# Editing a minibinder for a DUF6881 protein

The surface this minibinder covers on its target, a DUF6881 domain-containing protein from Oscillospiraceae, includes an acidic loop, strands bearing aromatic side chains and a hydrophobic C-terminal stretch.

Target sequence: MEYIYISYLTHEEDDPAESYVELDETHRERRRVDLYDNGMCFAYGGIYGYSEALSKTPYPESPYGLNRPGEVDARPISGEAFEAFWFQLPERPTGFMDAIF

Starting binder, 71 residues: SEKELRREAFSIVRELAEELRRDPGMDPDIIERIVNELEKYRKRLGPDAPKLIAIIGELRDYIEELRRANQ

Predicted starting complex, target first:
Amino acid sequence: MEYIYISYLTHEEDDPAESYVELDETHRERRRVDLYDNGMCFAYGGIYGYSEALSKTPYPESPYGLNRPGEVDARPISGEAFEAFWFQLPERPTGFMDAIF
Amino acid sequence: SEKELRREAFSIVRELAEELRRDPGMDPDIIERIVNELEKYRKRLGPDAPKLIAIIGELRDYIEELRRANQ
Repeated sequence: MEYIYISYLTHEEDDPAESYVELDETHRERRRVDLYDNGMCFAYGGIYGYSEALSKTPYPESPYGLNRPGEVDARPISGEAFEAFWFQLPERPTGFMDAIF
Repeated sequence: SEKELRREAFSIVRELAEELRRDPGMDPDIIERIVNELEKYRKRLGPDAPKLIAIIGELRDYIEELRRANQ
């Protein structure tokens, strides 16, 4: 497993500002959390379901292959850092319904 | 264009959010009609709409919750 943190330095309102990503051995998303400027948080994979929302496109072998100066800043993170963030998510992550009420 | 489809879909989402904030017990049949419209956007956008996929799922869960409450 590989683990990546991505900061989208330029992004539209309805696109993520940050992502935490777990990749499988084929470099495809296994679990992902997307964080938005308005505080919404969407989790995909594992117990949260929505695996159909995970990208089926393999990531570059190096996470630095995602980097686009001024636009995307990606770096590797430890599995421990990813798991710490993942397991602090509520049973239902802060998403659309939580943002309403 | 894809950008316009996204903007239209999320405009519908924001309008529904405002309505639900004012009336959390909104008629689930009305919510479902809006969700069916959002589903058309999701299908046209394909795999590039993970947020919309999740929002539709959350709304469907909420519809079910409201329907159970009416029983």

The binder meets this surface mainly through helices 1 and 3. Each round edits the best design so far, called the parent, and is judged against it. All structures and binding effects described here are computed predictions, not laboratory measurements.

## 1. What does R6N/K51W do?

The predicted effect is negative. In the parent, R6 on helix 1 and K51 on helix 3 form salt bridges with target D15 and D14, respectively. Removing both positive charges may loosen the hold on the acidic loop, but the variant cannot be placed reliably.

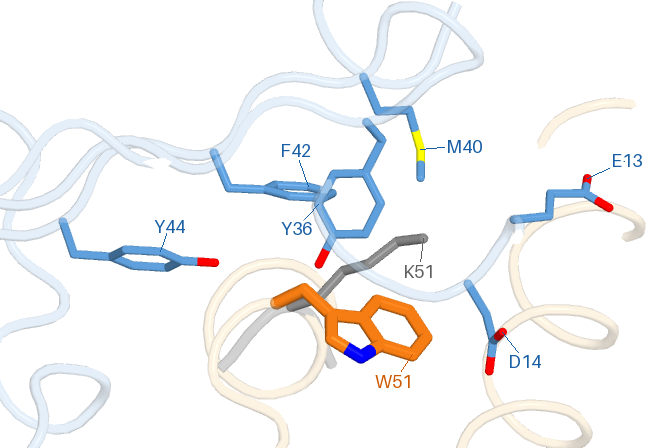
K51W near target D14, Y36 and F42, with the old side chain gray, the new one orange and target residues blue. Only one of the repeated predictions is pictured each time, with dashes for its possible hydrogen bonds; some don't hold up in repeat predictions, and the text doesn't count them.

## 2. How does R6Q/I55E fare?

This variant is expected to be a much weaker binder, and its position is uncertain. Besides removing the charge that pairs with target D15, it puts a carboxylate where binder I55 rests against target F42 and F96. Burying a charge between aromatic rings is probably costly.

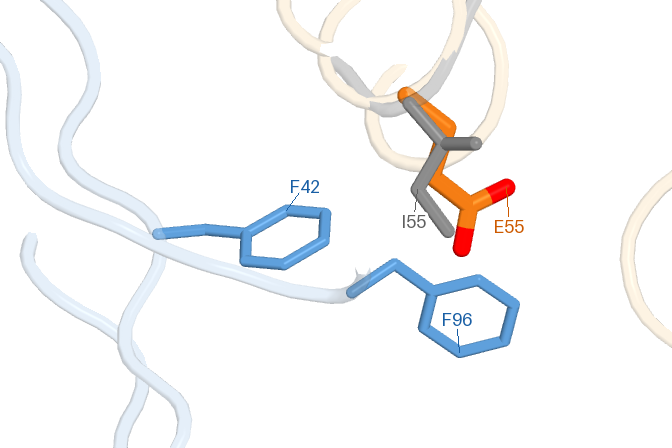
I55E beside target F42 and F96.

## 3. What comes of P24F/E58F?

The pair is expected to hurt badly. The parent's loop residue P24 lies against target F101, while its E58, on helix 3, hydrogen-bonds to the backbone of target F96 and M97. Phenylalanine's side chain cannot make such bonds and may crowd either site, though no dependable pose shows this.

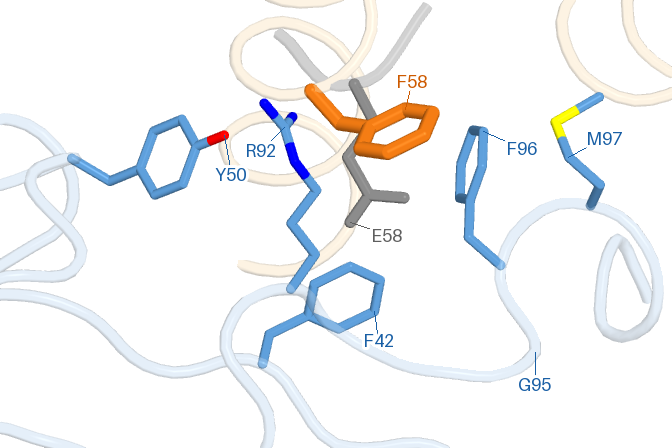
E58F among target Y50, F96 and M97.

## 4. What about R6K/L16I?

The predicted effect is positive, and this becomes the parent. Binder K6 keeps the salt bridge to target D15. Further along helix 1, I16 grazes target F96, where leucine had no steady contact, and binder K51 now also packs against target D14. Neither conservative edit can be credited alone.

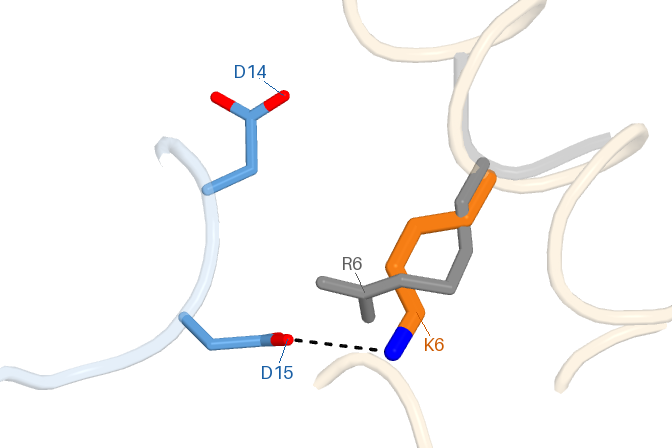
R6K beside target D14 and D15.

## 5. What does P47A change?

It is expected to help and is carried forward. Proline in this binder loop has no steady partner, whereas alanine brushes target E52, A53 and L54. Such light contact explains little; a more flexible loop might let helix 3 settle better.

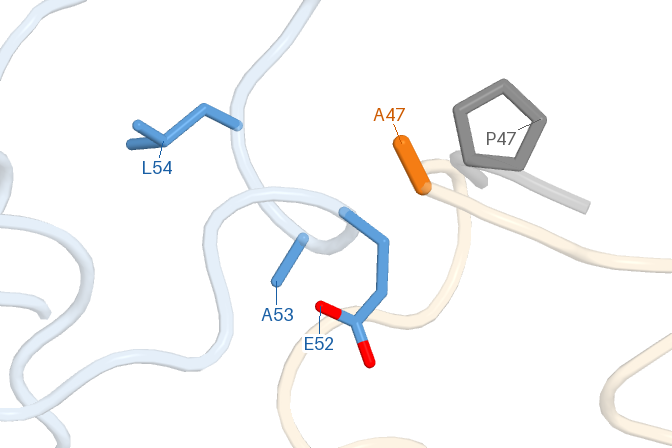
P47A near target E52, A53 and L54.

## 6. How does R14G compare?

A weaker binder is expected. Glycine removes the salt bridge from helix 1 to target D14, suggesting that positive charge is useful here. It also tends to destabilize helices, which could add to the cost.

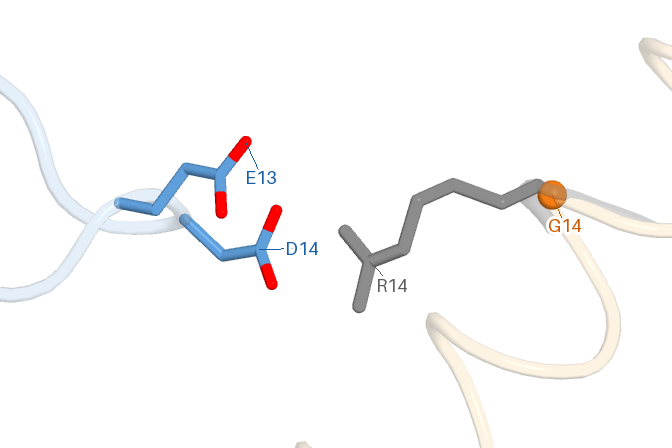
R14G beside target E13 and D14.

## 7. What follows from K51D/A54K?

These helix 3 edits are expected to hurt. Binder D51 hydrogen-bonds to target Y36 but gives up lysine's salt bridge to D14, while binder K54 adds target Y44 to alanine's contacts with F42 and Y50. The binder's K3 and R14 also lose salt bridges. Reversing a charge beside the acidic loop is a plausible cause.

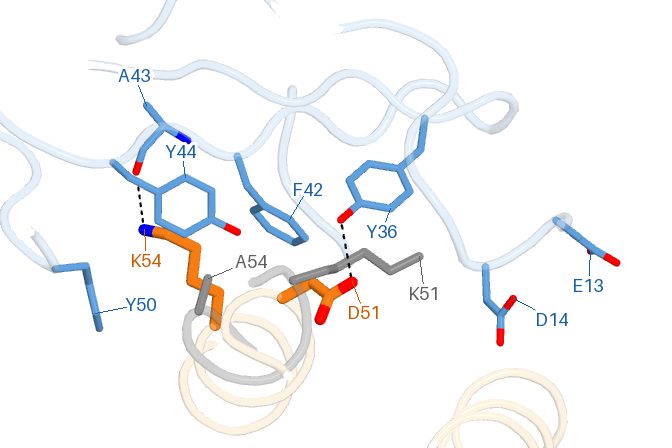
K51D/A54K among target D14, Y36, F42, Y44 and Y50.

## 8. What does F10H/A17D do?

The predicted effect is strongly negative, with no reliable placement. On the parent's helix 1, F10 leans on target D14 and A17 nestles against target F96 and I100. Aspartate probably suits that greasy patch poorly, though the more polar histidine may contribute.

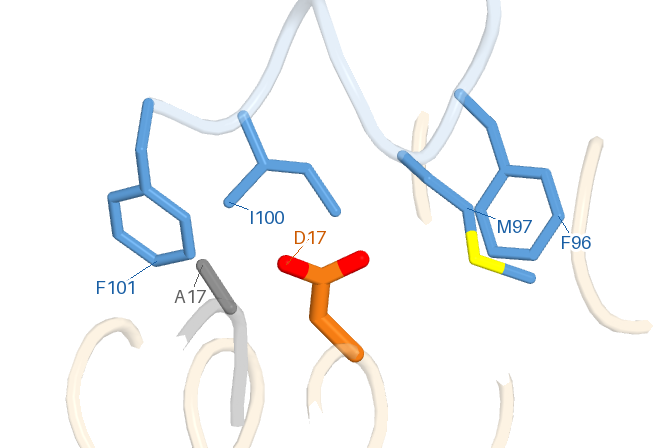
A17D near target F96, I100 and F101.

## 9. Where does L20E/P24L lead?

It is expected to give a far weaker binder. The parent's L20 and P24, at the end of helix 1 and just beyond, cover target I100 and F101. Adding charge there and removing a rigid proline could both disturb the fit, but the new contacts are uncertain.

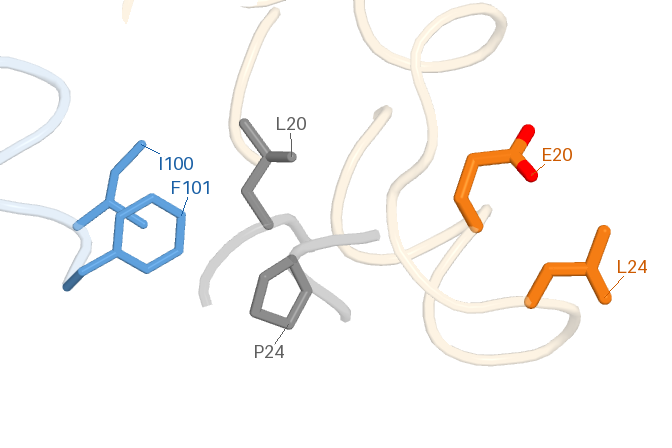
L20E/P24L laid onto the parent's pose, beside target I100 and F101.

## 10. How does R14V/L20Y fare?

The pair is expected to hurt severely, and no trustworthy pose emerges. Valine cannot replace arginine's salt bridge to target D14, and tyrosine may be too bulky for leucine's place against target I100.

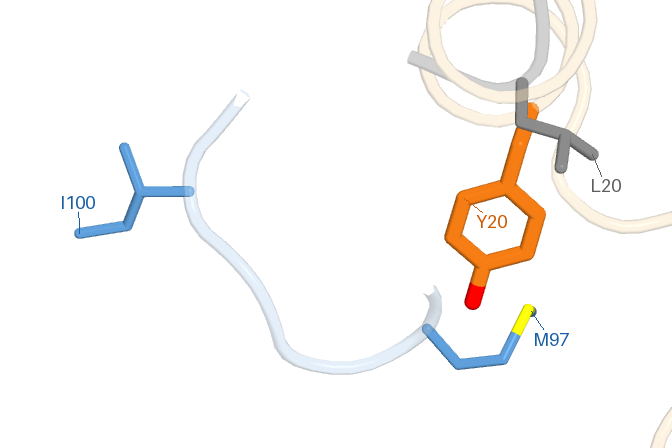
L20Y beside target M97 and I100.

## 11. What about A17L?

The predicted effect is neutral, so the parent stays. Leucine keeps alanine's contact with target F96 but not I100, and binder E58 trades its bonds to the target's F96 and M97 backbone for one to Y50. A larger hydrophobic residue seems tolerated here.

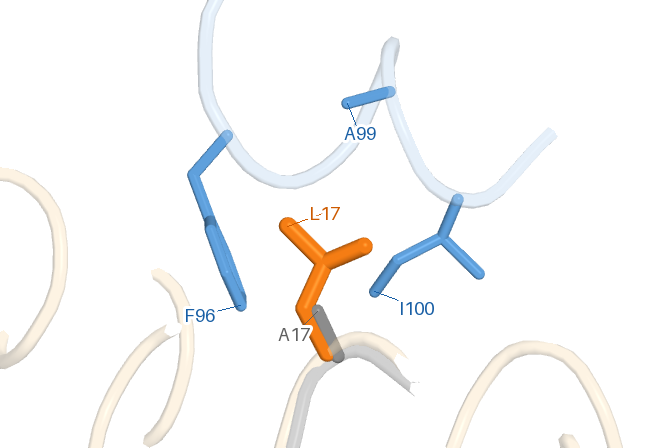
A17L near target F96, A99 and I100.

## 12. What comes of P50L/I55R?

A much weaker binder is expected, with no clear docking position. At the start of helix 3, P50 contacts target Y44 and A53, a fit leucine may spoil. Arginine brings charge against target F42 and F96; alongside round 2, this suggests binder position 55 accepts neither charge, although both rounds include another edit.

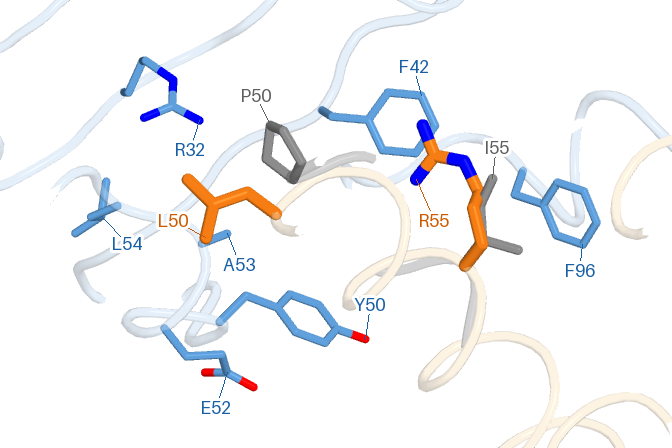
P50L/I55R laid onto the parent's pose, near target F42, A53 and F96.

## 13. How does K6R/A47Y compare?

Its predicted effect is strongly negative. Binder R6 keeps the salt bridge to target D15 and adds a hydrogen bond to D14's backbone, while binder Y47 presses on target E52, which alanine only brushes. These contacts do not explain the loss.

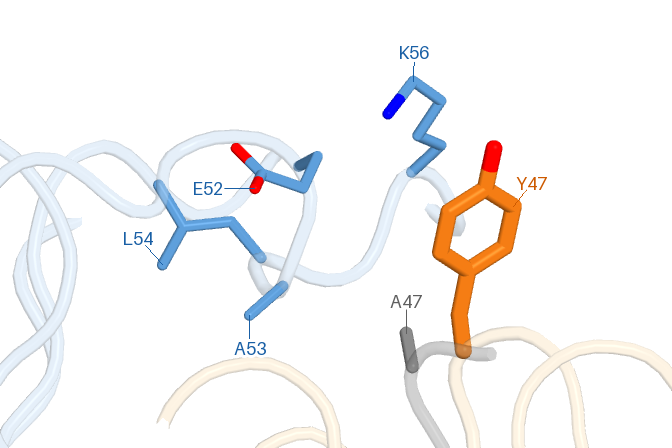
A47Y near target E52, A53, L54 and K56.

## 14. What does A47F/E58D change?

The edits are expected to hurt greatly. Binder F47 leaves alanine's neighbours for target K56. The shorter D58 keeps a hydrogen bond to target F96, loses the one to M97 and gains bonds to Y50. As in round 13, a ring in the binder loop may be the problem, but neither round isolates it.

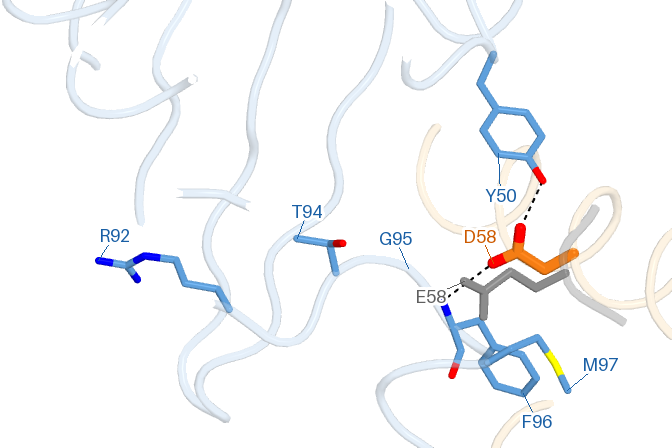
E58D among target Y50, F96 and M97.

## 15. What follows from K51F/E58M?

This variant is expected to be a stronger binder and becomes the parent. Binder F51 gives up lysine's salt bridge to target D14 but stays against F42 and keeps the backbone bond to Y44. Binder M58 replaces glutamate's hydrogen bonds with packing against target F42, Y50 and F96. Both side chains plausibly suit this aromatic surface.

The pose also shifts. Binder K6, R7 and F10 gain contacts with the acidic loop, while binder V13 leaves target F96, and binder K3 and R14 lose their bridges to target E12 and D14.

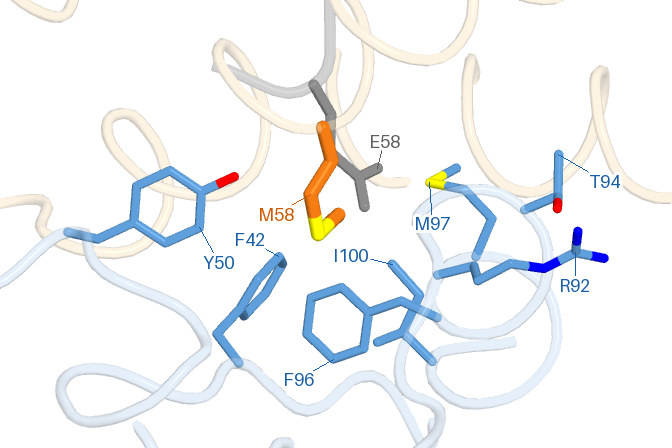
E58M among target F42, Y50, F96 and M97.

## 16. What does R7P do?

Predicted binding is about unchanged, and the parent is kept. On helix 1, R7 forms salt bridges with target E12 and D14, whereas proline only skims D14. The contacts do not explain why so little changes.

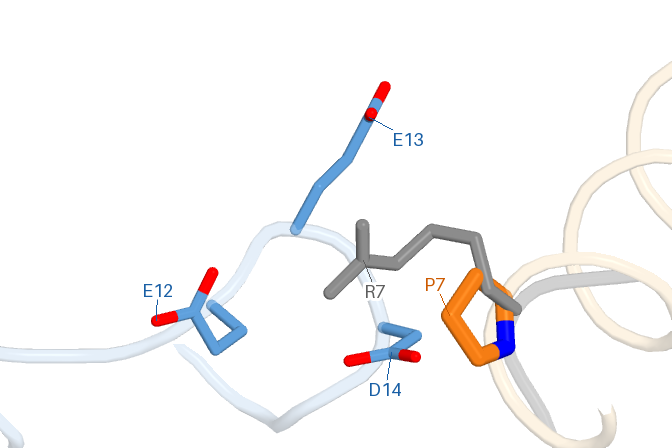
R7P beside target E12, E13 and D14.

## 17. Where does K6Y/R7Y lead?

The predicted effect is large and negative. Both tyrosines touch target D14, and Y6 bonds to its backbone, but the salt bridges from these positions vanish. Binder P50 also loses its hydrogen bond to target Y44. Given round 16, losing the charge at position 6, or both charges together, may matter, as may the added bulk.

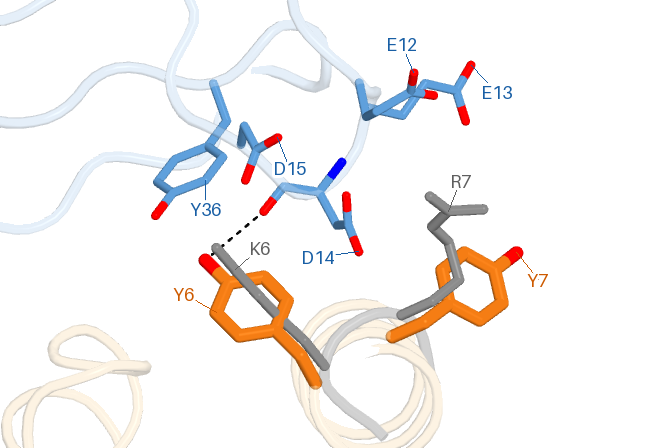
K6Y/R7Y near target E12, D14 and D15.

## 18. How does M58E fare?

It is expected to make little difference, so methionine stays. Glutamate exchanges packing against target F42 and F96 for hydrogen bonds to target Y50 and a salt bridge to R92. Since undoing this half of round 15 costs little, K51F probably accounts for that gain.

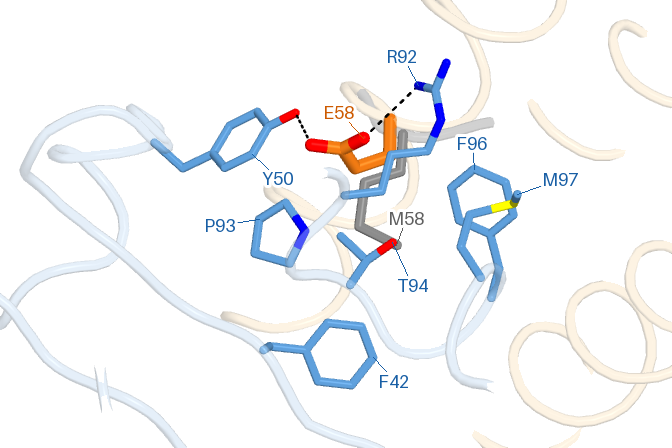
M58E among target F42, Y50, R92 and F96.

## 19. What about F10K/F51V?

A far weaker binder is expected, and it cannot be placed with confidence. The parent's F10 spans target E13, D14, Y36, N38 and M40, while its F51 rests on target F42. Lysine and valine probably cannot fill the space these rings leave.

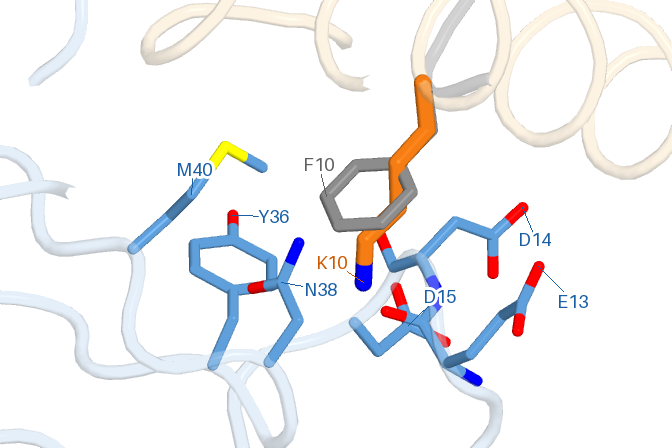
F10K laid onto the parent's pose, near target D14, Y36, N38 and M40.

## What does this target want from a binder?

The best design comes from round 15 and carries R6K/L16I/P47A/K51F/E58M. It is expected to be a much stronger binder than the starting design, and its interface is confidently predicted.

Final sequence: SEKELKREAFSIVREIAEELRRDPGMDPDIIERIVNELEKYRKRLGADAPFLIAIIGMLRDYIEELRRANQ

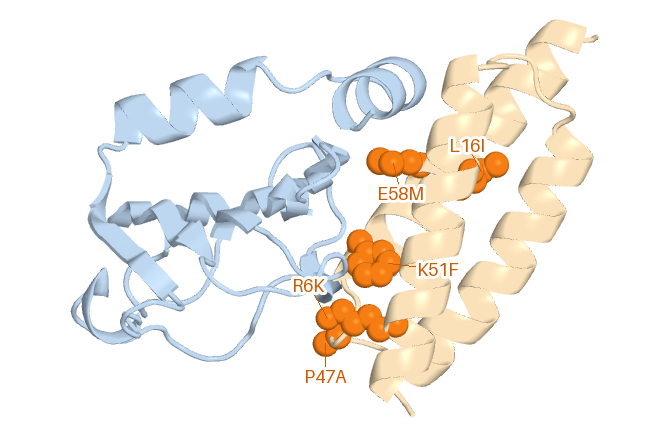
The final complex, with the target pale blue, the binder pale orange and side chains that differ from the start as orange spheres.

The predictions favor positive side chains on helix 1 facing the acidic loop, notably binder K6 and R14, which end up paired with target D15 and E13. Binder R7 appears more dispensable. They also favor keeping the ring at binder position 10 and a nonpolar residue at 17.

On helix 3, they favor hydrophobic packing around target F42, Y44 and Y50, supplied by binder P50, F51, A54 and I55. Position 58 accepts methionine or glutamate, and loop position 47 does best with alanine among the residues tried.

They disfavor glycine at binder position 14 and, on the less certain evidence of paired edits, charge at 17, 20 or 55, an acid at 51, and aromatic rings at 47 or 58.